# Mutating a nanobody against an MGMT family protein

A histidine near the end of a helix is the landmark of this site on an MGMT family protein from Candidatus Saccharibacteria, and the starting nanobody touches it from CDR1, CDR2 and the framework. All structures and binding outcomes here come from computational prediction, and none has been tested experimentally.

Target sequence: MVNNGNLQQAVYKLMSILPAEKVTTYGDLAVMAGSPGAARIVGGIAHSGPEELPWHRLVNVQGGLAIGYPGGQDAQRQLLAHDGIDCDNQYRVCDFATRRWRPKL

Starting nanobody: QVQLAESGGGLVQPGGSLRLSCSASGGSLRFAILGWYRQAPGKQRELVASIGGSINARTNYADSVKGRFTISRDNVEKRVYLEMNNLKPEDTAVYYCNAFRYRGNYWGQGTQVTVSS

Predicted structure:
């Protein structure tokens, strides 16, 4: 059973250490936070999370940007671009395999 | 909540230089895109320059200012700067500092730059 309070704290911690040039996925965060299969809940956590965390670097498993992103996918793309992370015209992160955060363990 | 304050505007002759500064208080600028916009009388506000918040951050410039203006940021002091060289009368405008991120979009009150003979 997923505990949303414990999951939220873990997700905030993971986002705080996400390297500047990397992205992560909702599913990867769920797994790393100890709640595999909770990707939808992670999306909700990001939606209301602290604005000081790099939520713009949270993408789906195909590298796709959030359809419901505040200001739209162009706003997310603009933020990623200023981090040096380019996206294509289908709103997917370029070089996604390289950009995808794969922390040790 | 972040508050932004611009300084460094003024009256300058064509060909002159100015340095605008913007300081932040009341919150972090972490991961924000920092920018300078300008608005001349009767015109829409336009992007002048922007700079990202990461180590690998990119800069962007309006075509009309490339080679003449330089944006930079000081992460320790929470400031953003605009070095304006070879100023022209068409650069006359109110210049605004902006910080933009996930759910925050913050503006300063503006500083007047006037380029006149």
């Amino acid at each position: 059973m997923v505990n949303n309070g414990n999951l939220q704290q873990a997700v905030y911690k993971l986002m705080s250490i996400l390297p500047a040039e990397k992205v992560t996925t909702y599913g990867d965060l769920a797994v790393m936070a100890g709640s595999p299969g909770a990707a939808r809940i992670v999306g909700g956590i990001a939606h209301s999370g602290p604005e000081e965390l790099p939520w713009h670097r949270l993408v789906n498993v195909q590298g796709g940007l959030a359809i419901g992103y505040p200001g739209g996918q162009d706003a997310q793309r603009q933020l990623l671009a200023h981090d040096g992370i380019d996206c294509d015209n289908q709103y997917r992160v370029c070089d996604f395999a390289t950009r995808r955060w794969r922390p040790k363990l | 909540q972040v508050q932004l304050a611009e300084s460094g505007g003024g009256l300058v002759q064509p060909g002159g230089s100015l340095r605008l500064s913007c300081s932040a208080s009341g919150g972090s600028l972490r991961f924000a895109i920092l920018g300078w916009y300008r608005q001349a009388p009767g015109k829409q506000r336009e992007l002048v320059a922007s700079i990202g918040g990461s180590i690998n951050a990119r800069t962007n410039y309006a075509d009309s200012v490339k080679g003449r203006f330089t944006i930079s940021r000081d992460n320790v002091e929470k400031r953003v700067y605009l070095e304006m060289n070879n100023l022209k009368p068409e650069d006359t405008a109110v210049y605004y500092c902006n910080a933009f991120r996930y759910r925050g979009n913050y503006w300063g009150q503006g500083t007047q730059v006037t380029v006149s003979s």

Residues are numbered sequentially along each chain, without an antibody numbering scheme. The target's His82 accepts or donates hydrogen bonds with binder Ser50, Arg58 and Asn60, while Ile33 lies against it and the neighbouring Gln78 and Leu79. CDR3 reaches the target's acidic Glu51–Glu52 loop and the backbone of Ala46, His47 and Gly49. Each trial mutates the best design so far, called the parent sequence, and is compared with it.

## Trial 1: F31Y/R101M

F31Y/R101M is predicted to improve binding. In CDR1, Tyr31 keeps the phenylalanine's contacts with target Pro54 and His56, leaves Arg57 and reaches Glu52 and Leu53. In CDR3, Met101 gives up the arginine's salt bridge to target Glu51 but still rests against that residue. The salt bridge is apparently dispensable, although neither mutation can be credited alone. Both enter the parent sequence.

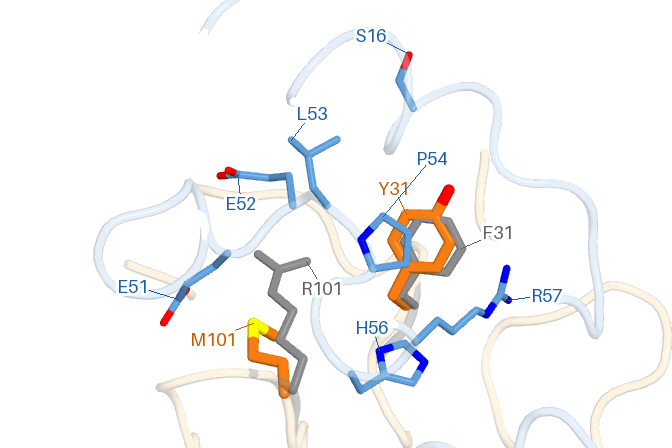
F31Y/R101M near target Glu51, Glu52 and Pro54, with old side chains gray, new ones orange and target residues blue. These views use one predicted model apiece and draw its polar contacts as dashes; some don't hold up in repeat predictions, and the text doesn't count them.

## Trial 2: I33L/R103D

I33L/R103D is predicted to weaken binding severely, and no reliable complex emerges. In the parent, Ile33 lies against target Gln78, Leu79 and His82, while Arg103 hydrogen-bonds to the backbone of His47 and Gly49. Aspartate cannot donate such bonds and would bring negative charge near target Glu51, a plausible cause, though the leucine may contribute.

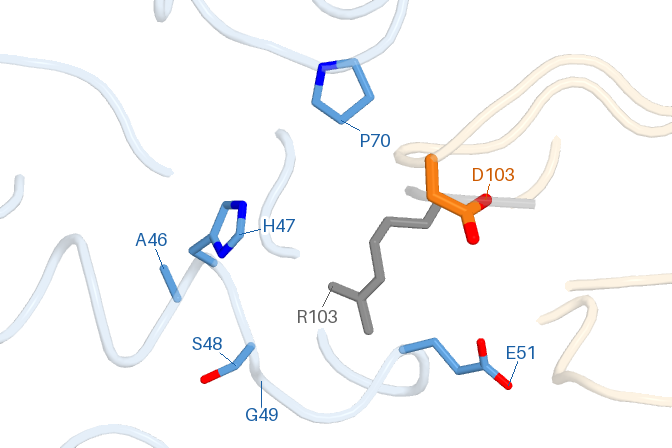
R103D beside target His47, Gly49 and Glu51.

## Trial 3: Y31F/R58N

The pair Y31F/R58N is predicted to diminish binding. Phe31 trades contacts with target Glu52 and His56 for Arg57. In CDR2, Asn58 still bonds to the backbone of target Ala81 but loses the arginine's backbone bond with His82, its contact with Gly84 and its salt bridge to Asp86. Those losses suggest that a short, neutral residue serves poorly here, though the two effects cannot be separated.

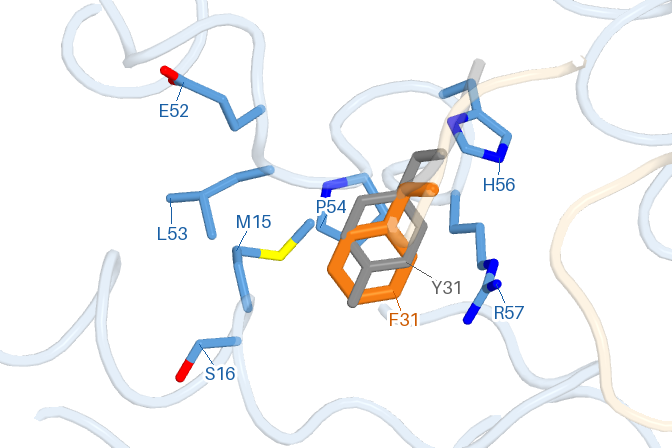
Y31F among target Glu52, Leu53, Pro54, His56 and Arg57.

## Trial 4: M101S

On its own, M101S is predicted to impair binding. Serine loses the methionine's contact with target Glu51 and only grazes Leu79. Nearby, binder Tyr106 loses its hydrogen bond to Glu51, and Tyr102 and Arg103 leave target Pro70, despite some new contacts around Glu51. The longer side chain probably helps seat CDR3.

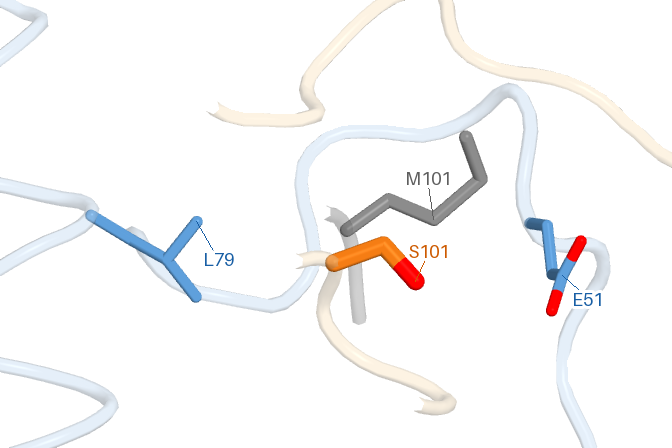
M101S with target Glu51 and Leu79.

## Trial 5: Y31R

Y31R is predicted to diminish binding sharply, leaving the nanobody without a dependable placement. The tyrosine ring lies along the target loop from Glu52 to His56. Arginine would replace that flat surface with a flexible, charged chain near the target's own Arg57, so poorer packing and repulsion are both possible explanations.

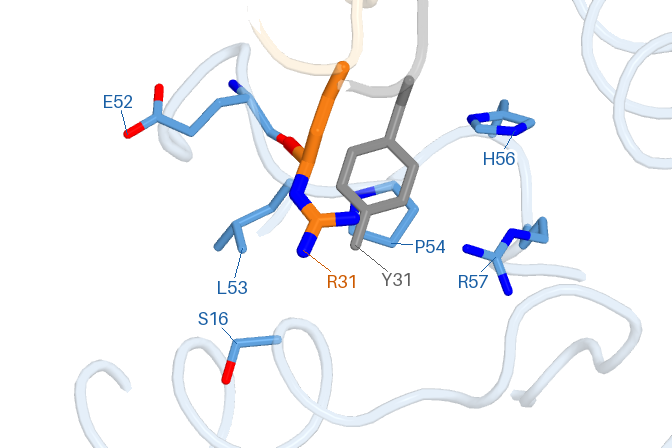
Y31R near target Glu52, Pro54, His56 and Arg57.

## Trial 6: I33R/F100I

I33R/F100I is predicted to leave binding about the same. Arg33 retains target Leu79 and His82 but loses Gln78. Ile100 only brushes Leu79, whereas the phenylalanine covered Ala75, Gln78 and Leu79. New hydrogen bonds, from the CDR2 backbone to target Asp83 and from Tyr31 to the backbone of target Ser16, may offset the thinner packing. The parent sequence is retained.

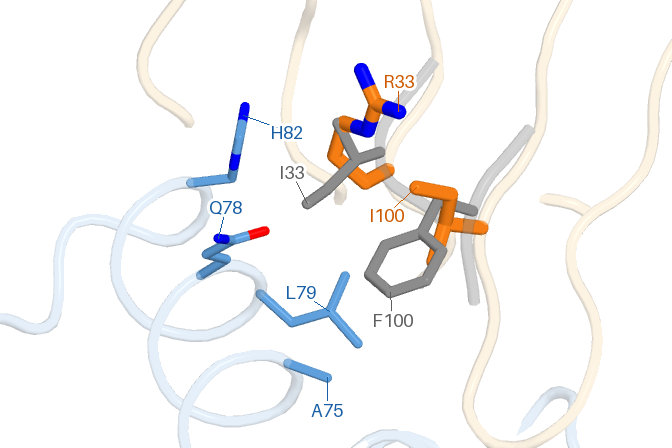
I33R/F100I against target Ala75, Gln78, Leu79 and His82.

## Trial 7: S54R

A large loss follows S54R, which is predicted to impair binding so much that no credible pose is found. Ser54 in CDR2 sits against target Asp83, which might seem an inviting partner for arginine. The result suggests instead that there is too little room, or that nearby target Arg57 disfavors another positive charge.

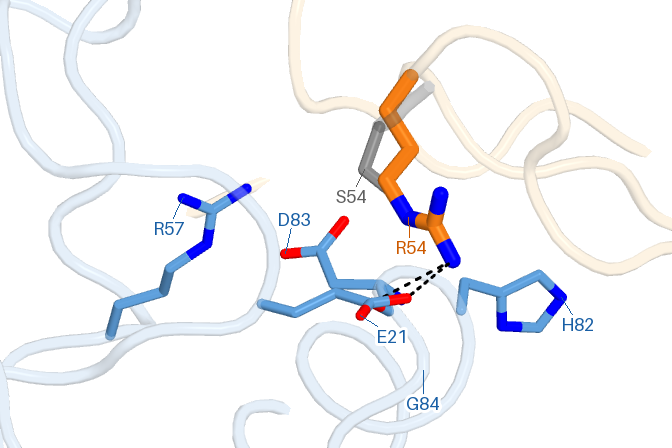
S54R near target Glu21, Arg57 and Asp83.

## Trial 8: S28N/M101F

Together, S28N and M101F are predicted to weaken binding. Asn28 in CDR1 touches target Glu52 as the serine did, and Phe101 touches Glu51 as the methionine did. The contacts therefore do not explain the decline, though a rigid ring may fit less easily than a flexible chain.

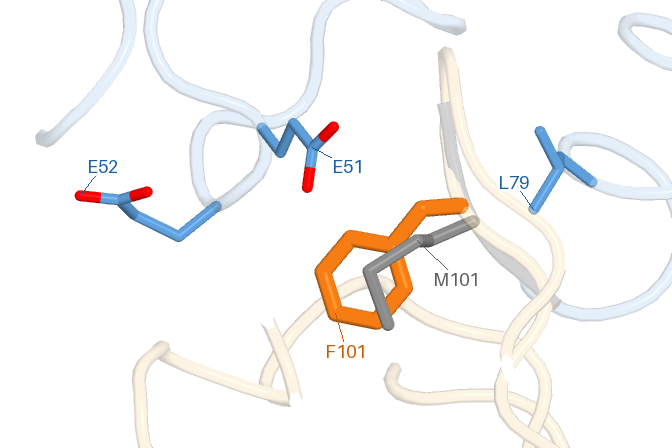
M101F with target Glu51, Glu52 and Leu79.

## Trial 9: I33A

I33A is predicted to boost binding greatly. Alanine keeps only target His82, releasing Gln78 and Leu79, and binder Ser50 and Asn60 lose their hydrogen bonds to the histidine. In exchange, Phe100 reaches His82, Met101 reaches target Glu52, and Tyr31 bonds to the backbone of target Ser16.

Removing the branched side chain may let the helix settle against Phe100. Size is unlikely to be the whole explanation, since a flexible arginine was tolerated here alongside a smaller residue at position 100. Ala33 joins the parent sequence.

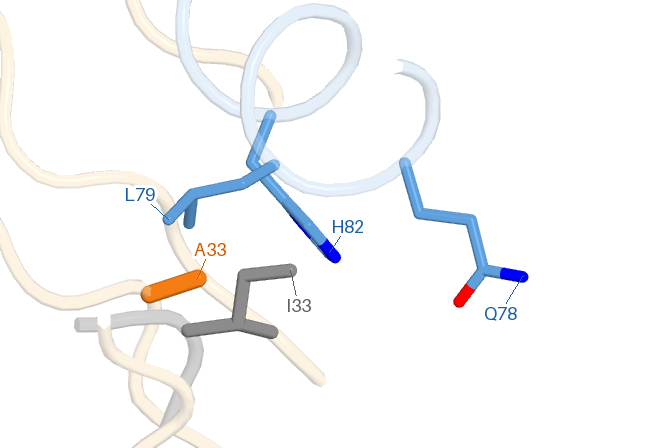
I33A facing target Gln78, Leu79 and His82.

## Trial 10: S54T/A57G

S54T/A57G is predicted to strengthen binding. Ser54, by now hydrogen-bonded to the backbone of target Asp83, gives way to a threonine that packs against both Asp83 and Ala20. Gly57, like the alanine, scarcely meets target His82 and Asp83. The added methyl group may fill a small gap, and glycine may ease the CDR2 turn, but their contributions are unresolved. Both are carried forward.

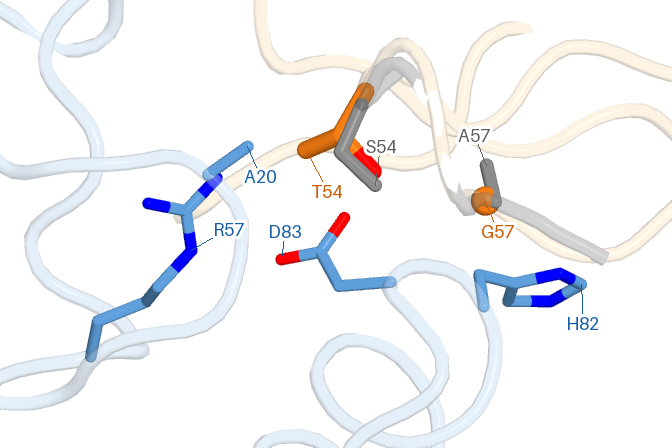
S54T/A57G near target Ala20, His82 and Asp83.

## Trial 11: Y31F

Tested alone, Y31F is predicted to make little difference to binding. Phenylalanine touches target Ser16 and Pro54 but loses Glu52, Leu53 and the hydrogen bond to the Ser16 backbone, which binder Arg30 now supplies. The ring thus seems more important than its hydroxyl, at least in this parent. Tyr31 stays.

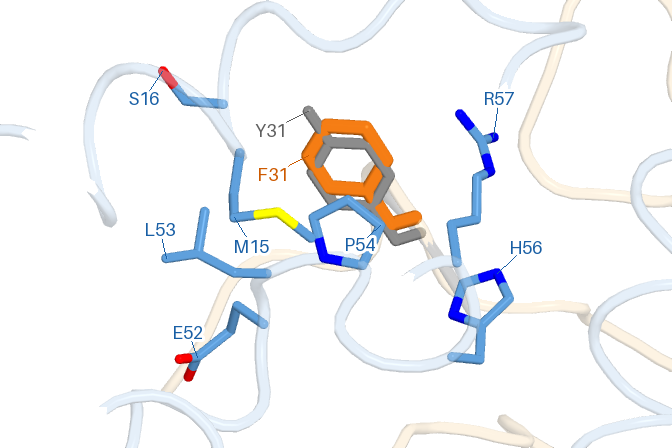
Y31F with target Ser16, Glu52, Leu53 and Pro54.

## Trial 12: Y31E

Y31E is predicted to impair binding. Glutamate keeps target Glu52 and Pro54 and gains a salt bridge to Arg57, but loses Ser16 and Leu53 and sits close to the similarly charged Asp83. With arginine also disfavored, this patch of mixed charge appears to suit a neutral aromatic ring better than a charge of either sign.

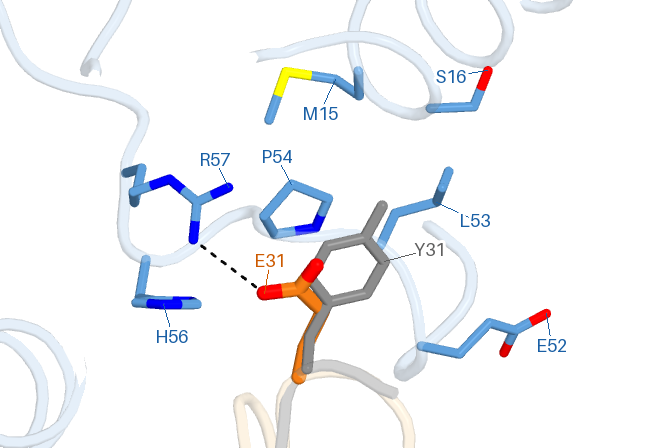
Y31E among target Ser16, Glu52, Pro54 and Arg57.

## Trial 13: G26N/M101V

With G26N/M101V, the mutations are predicted to diminish binding substantially. Gly26 in CDR1 only skimmed target Glu52, and the asparagine has no persistent partner. Val101 still touches target Glu51, but Tyr102 and the Arg103 backbone lose their contacts with it. A branched residue may distort CDR3, or losing glycine may strain CDR1.

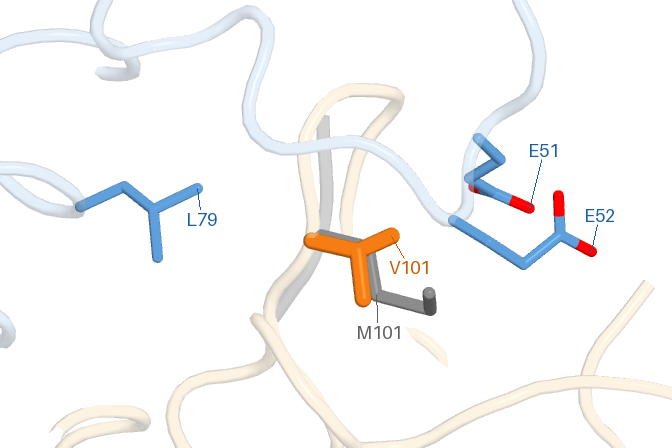
M101V beside target Glu51, Glu52 and Leu79.

## Trial 14: R103K/Y106D

R103K/Y106D is predicted to weaken binding. Lysine preserves the charge and a contact with target Glu51, but the hydrogen bonds to His47, Gly49 and Glu51 disappear. Asp106 makes no lasting contact, whereas the tyrosine both lay against Glu51 and bonded to it. Either loss could matter, and positive charge alone apparently does not reproduce arginine's contacts.

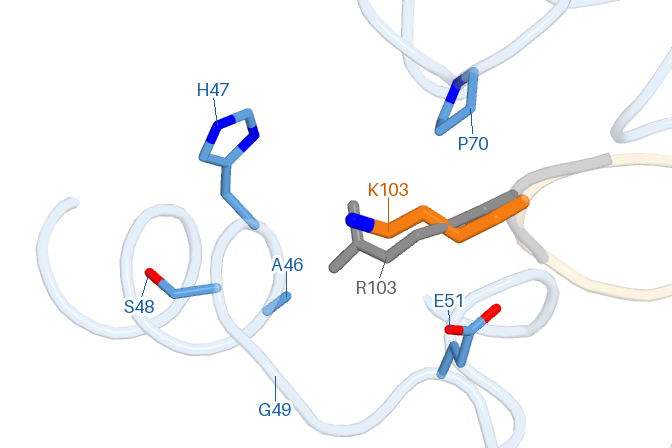
R103K near target His47, Gly49 and Glu51.

## Trial 15: Y102H

The single mutation Y102H is predicted to diminish binding. Histidine remains against target Trp55, Tyr69 and Pro70 and forms a hydrogen bond with Tyr69. However, it loses the tyrosine's contact with Glu51 and its bond to the Ala46 backbone. The smaller ring probably cannot occupy this aromatic pocket and reach that backbone at once.

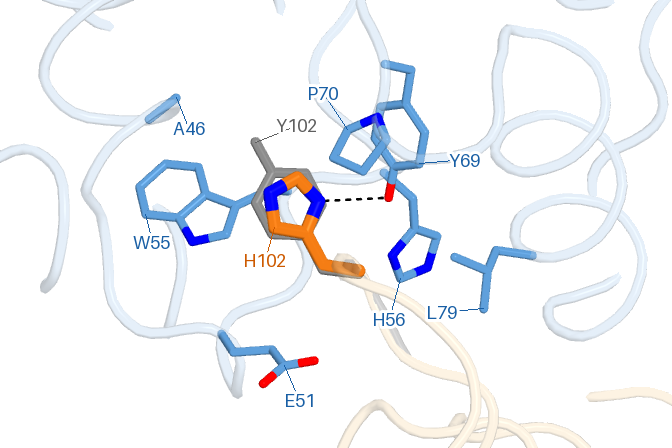
Y102H among target Ala46, Trp55, Tyr69 and Pro70.

## Trial 16: R58N/Y102L

Combining R58N with Y102L is predicted to impair binding drastically, with no trustworthy arrangement of the complex. Asparagine lacks the charge that pairs Arg58 with target Asp86, and leucine lacks the ring and hydroxyl that Tyr102 presents to Trp55 and Ala46. Disturbing two separate anchors at once may explain the scale of the loss.

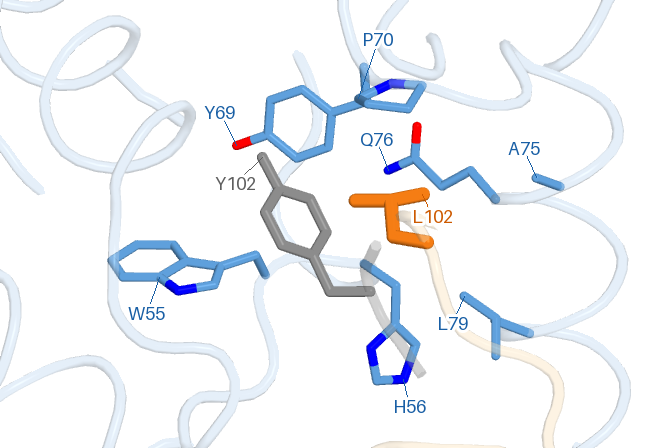
Y102L near target Trp55, Tyr69 and Pro70.

## Trial 17: S28P/F100H

S28P/F100H is predicted to weaken binding considerably. Pro28 preserves the contact with target Glu52, but His100 keeps only Leu79 from the phenylalanine's footprint on Ala75, Gln78, Leu79 and His82. Binder Thr54 also leaves target Asp83. A polar ring may suit this helix face poorly, although proline could independently alter CDR1.

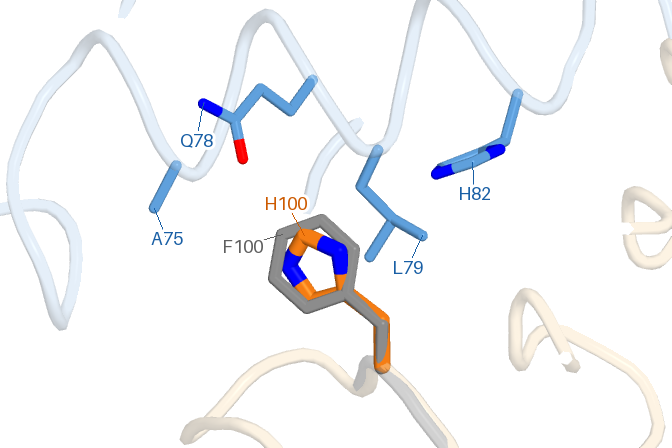
F100H against target Ala75, Gln78, Leu79 and His82.

## Trial 18: G52H/G57N

G52H/G57N is predicted to diminish binding markedly. Where Gly52 hardly met the target, histidine touches His82 and Asp83 and bonds to the His82 backbone. Asn57 makes no stable contact. Meanwhile, Thr54 loses target Ala20 and Asp83, and Arg58 loses its bond to Ala81. Replacing these glycines probably displaces CDR2, at a cost the new contacts cannot repay.

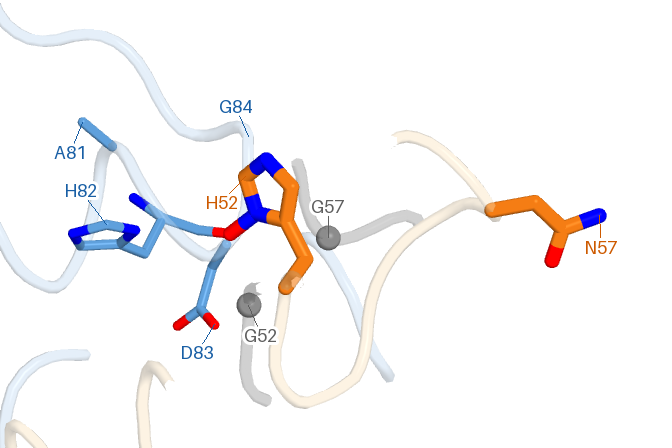
G52H/G57N beside target Ala81, His82, Asp83 and Gly84.

## The resulting design

The best design comes from trial 10 and carries F31Y/I33A/S54T/A57G/R101M. Its interface is modelled with confidence, and it is predicted to bind far better than the starting nanobody.

Final nanobody: QVQLAESGGGLVQPGGSLRLSCSASGGSLRYAALGWYRQAPGKQRELVASIGGTINGRTNYADSVKGRFTISRDNVEKRVYLEMNNLKPEDTAVYYCNAFMYRGNYWGQGTQVTVSS

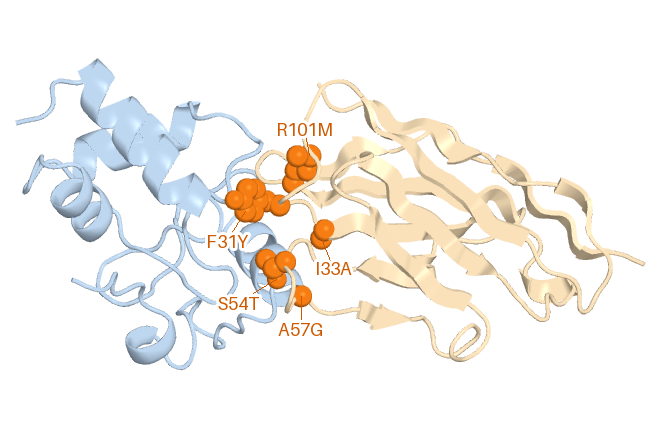
The final complex, with the target pale blue, the binder pale orange and side chains that differ from the start as orange spheres.

## What the target wants from a binder

Against the target helix bearing Leu79 and His82, the predictions favor alanine at binder position 33, the clearest single gain, beside phenylalanine at 100. At the end of that helix they favor a compact CDR2 with Gly52, Thr54 and Gly57, and Arg58 reaching target Asp86, although these preferences rest largely on paired mutations.

Along the target's Glu51–Pro54 loop, they favor a neutral aromatic ring at binder position 31 and a long, flexible methionine at 101. Tyr102 supplies both a ring for target Trp55, Tyr69 and Pro70 and a hydroxyl for the Ala46 backbone. Arg103 and Tyr106, changed only in combinations, are worth keeping for their hydrogen bonds to target His47, Gly49 and Glu51.

The predictions discourage charge at binder position 31, arginine at 54, serine at 101, a smaller ring at 102 and added bulk at the CDR2 glycines. Despite the site's acidic residues, they give little reason to add positive charge, and a new salt bridge or hydrogen bond does not reliably make up for a poorer fit.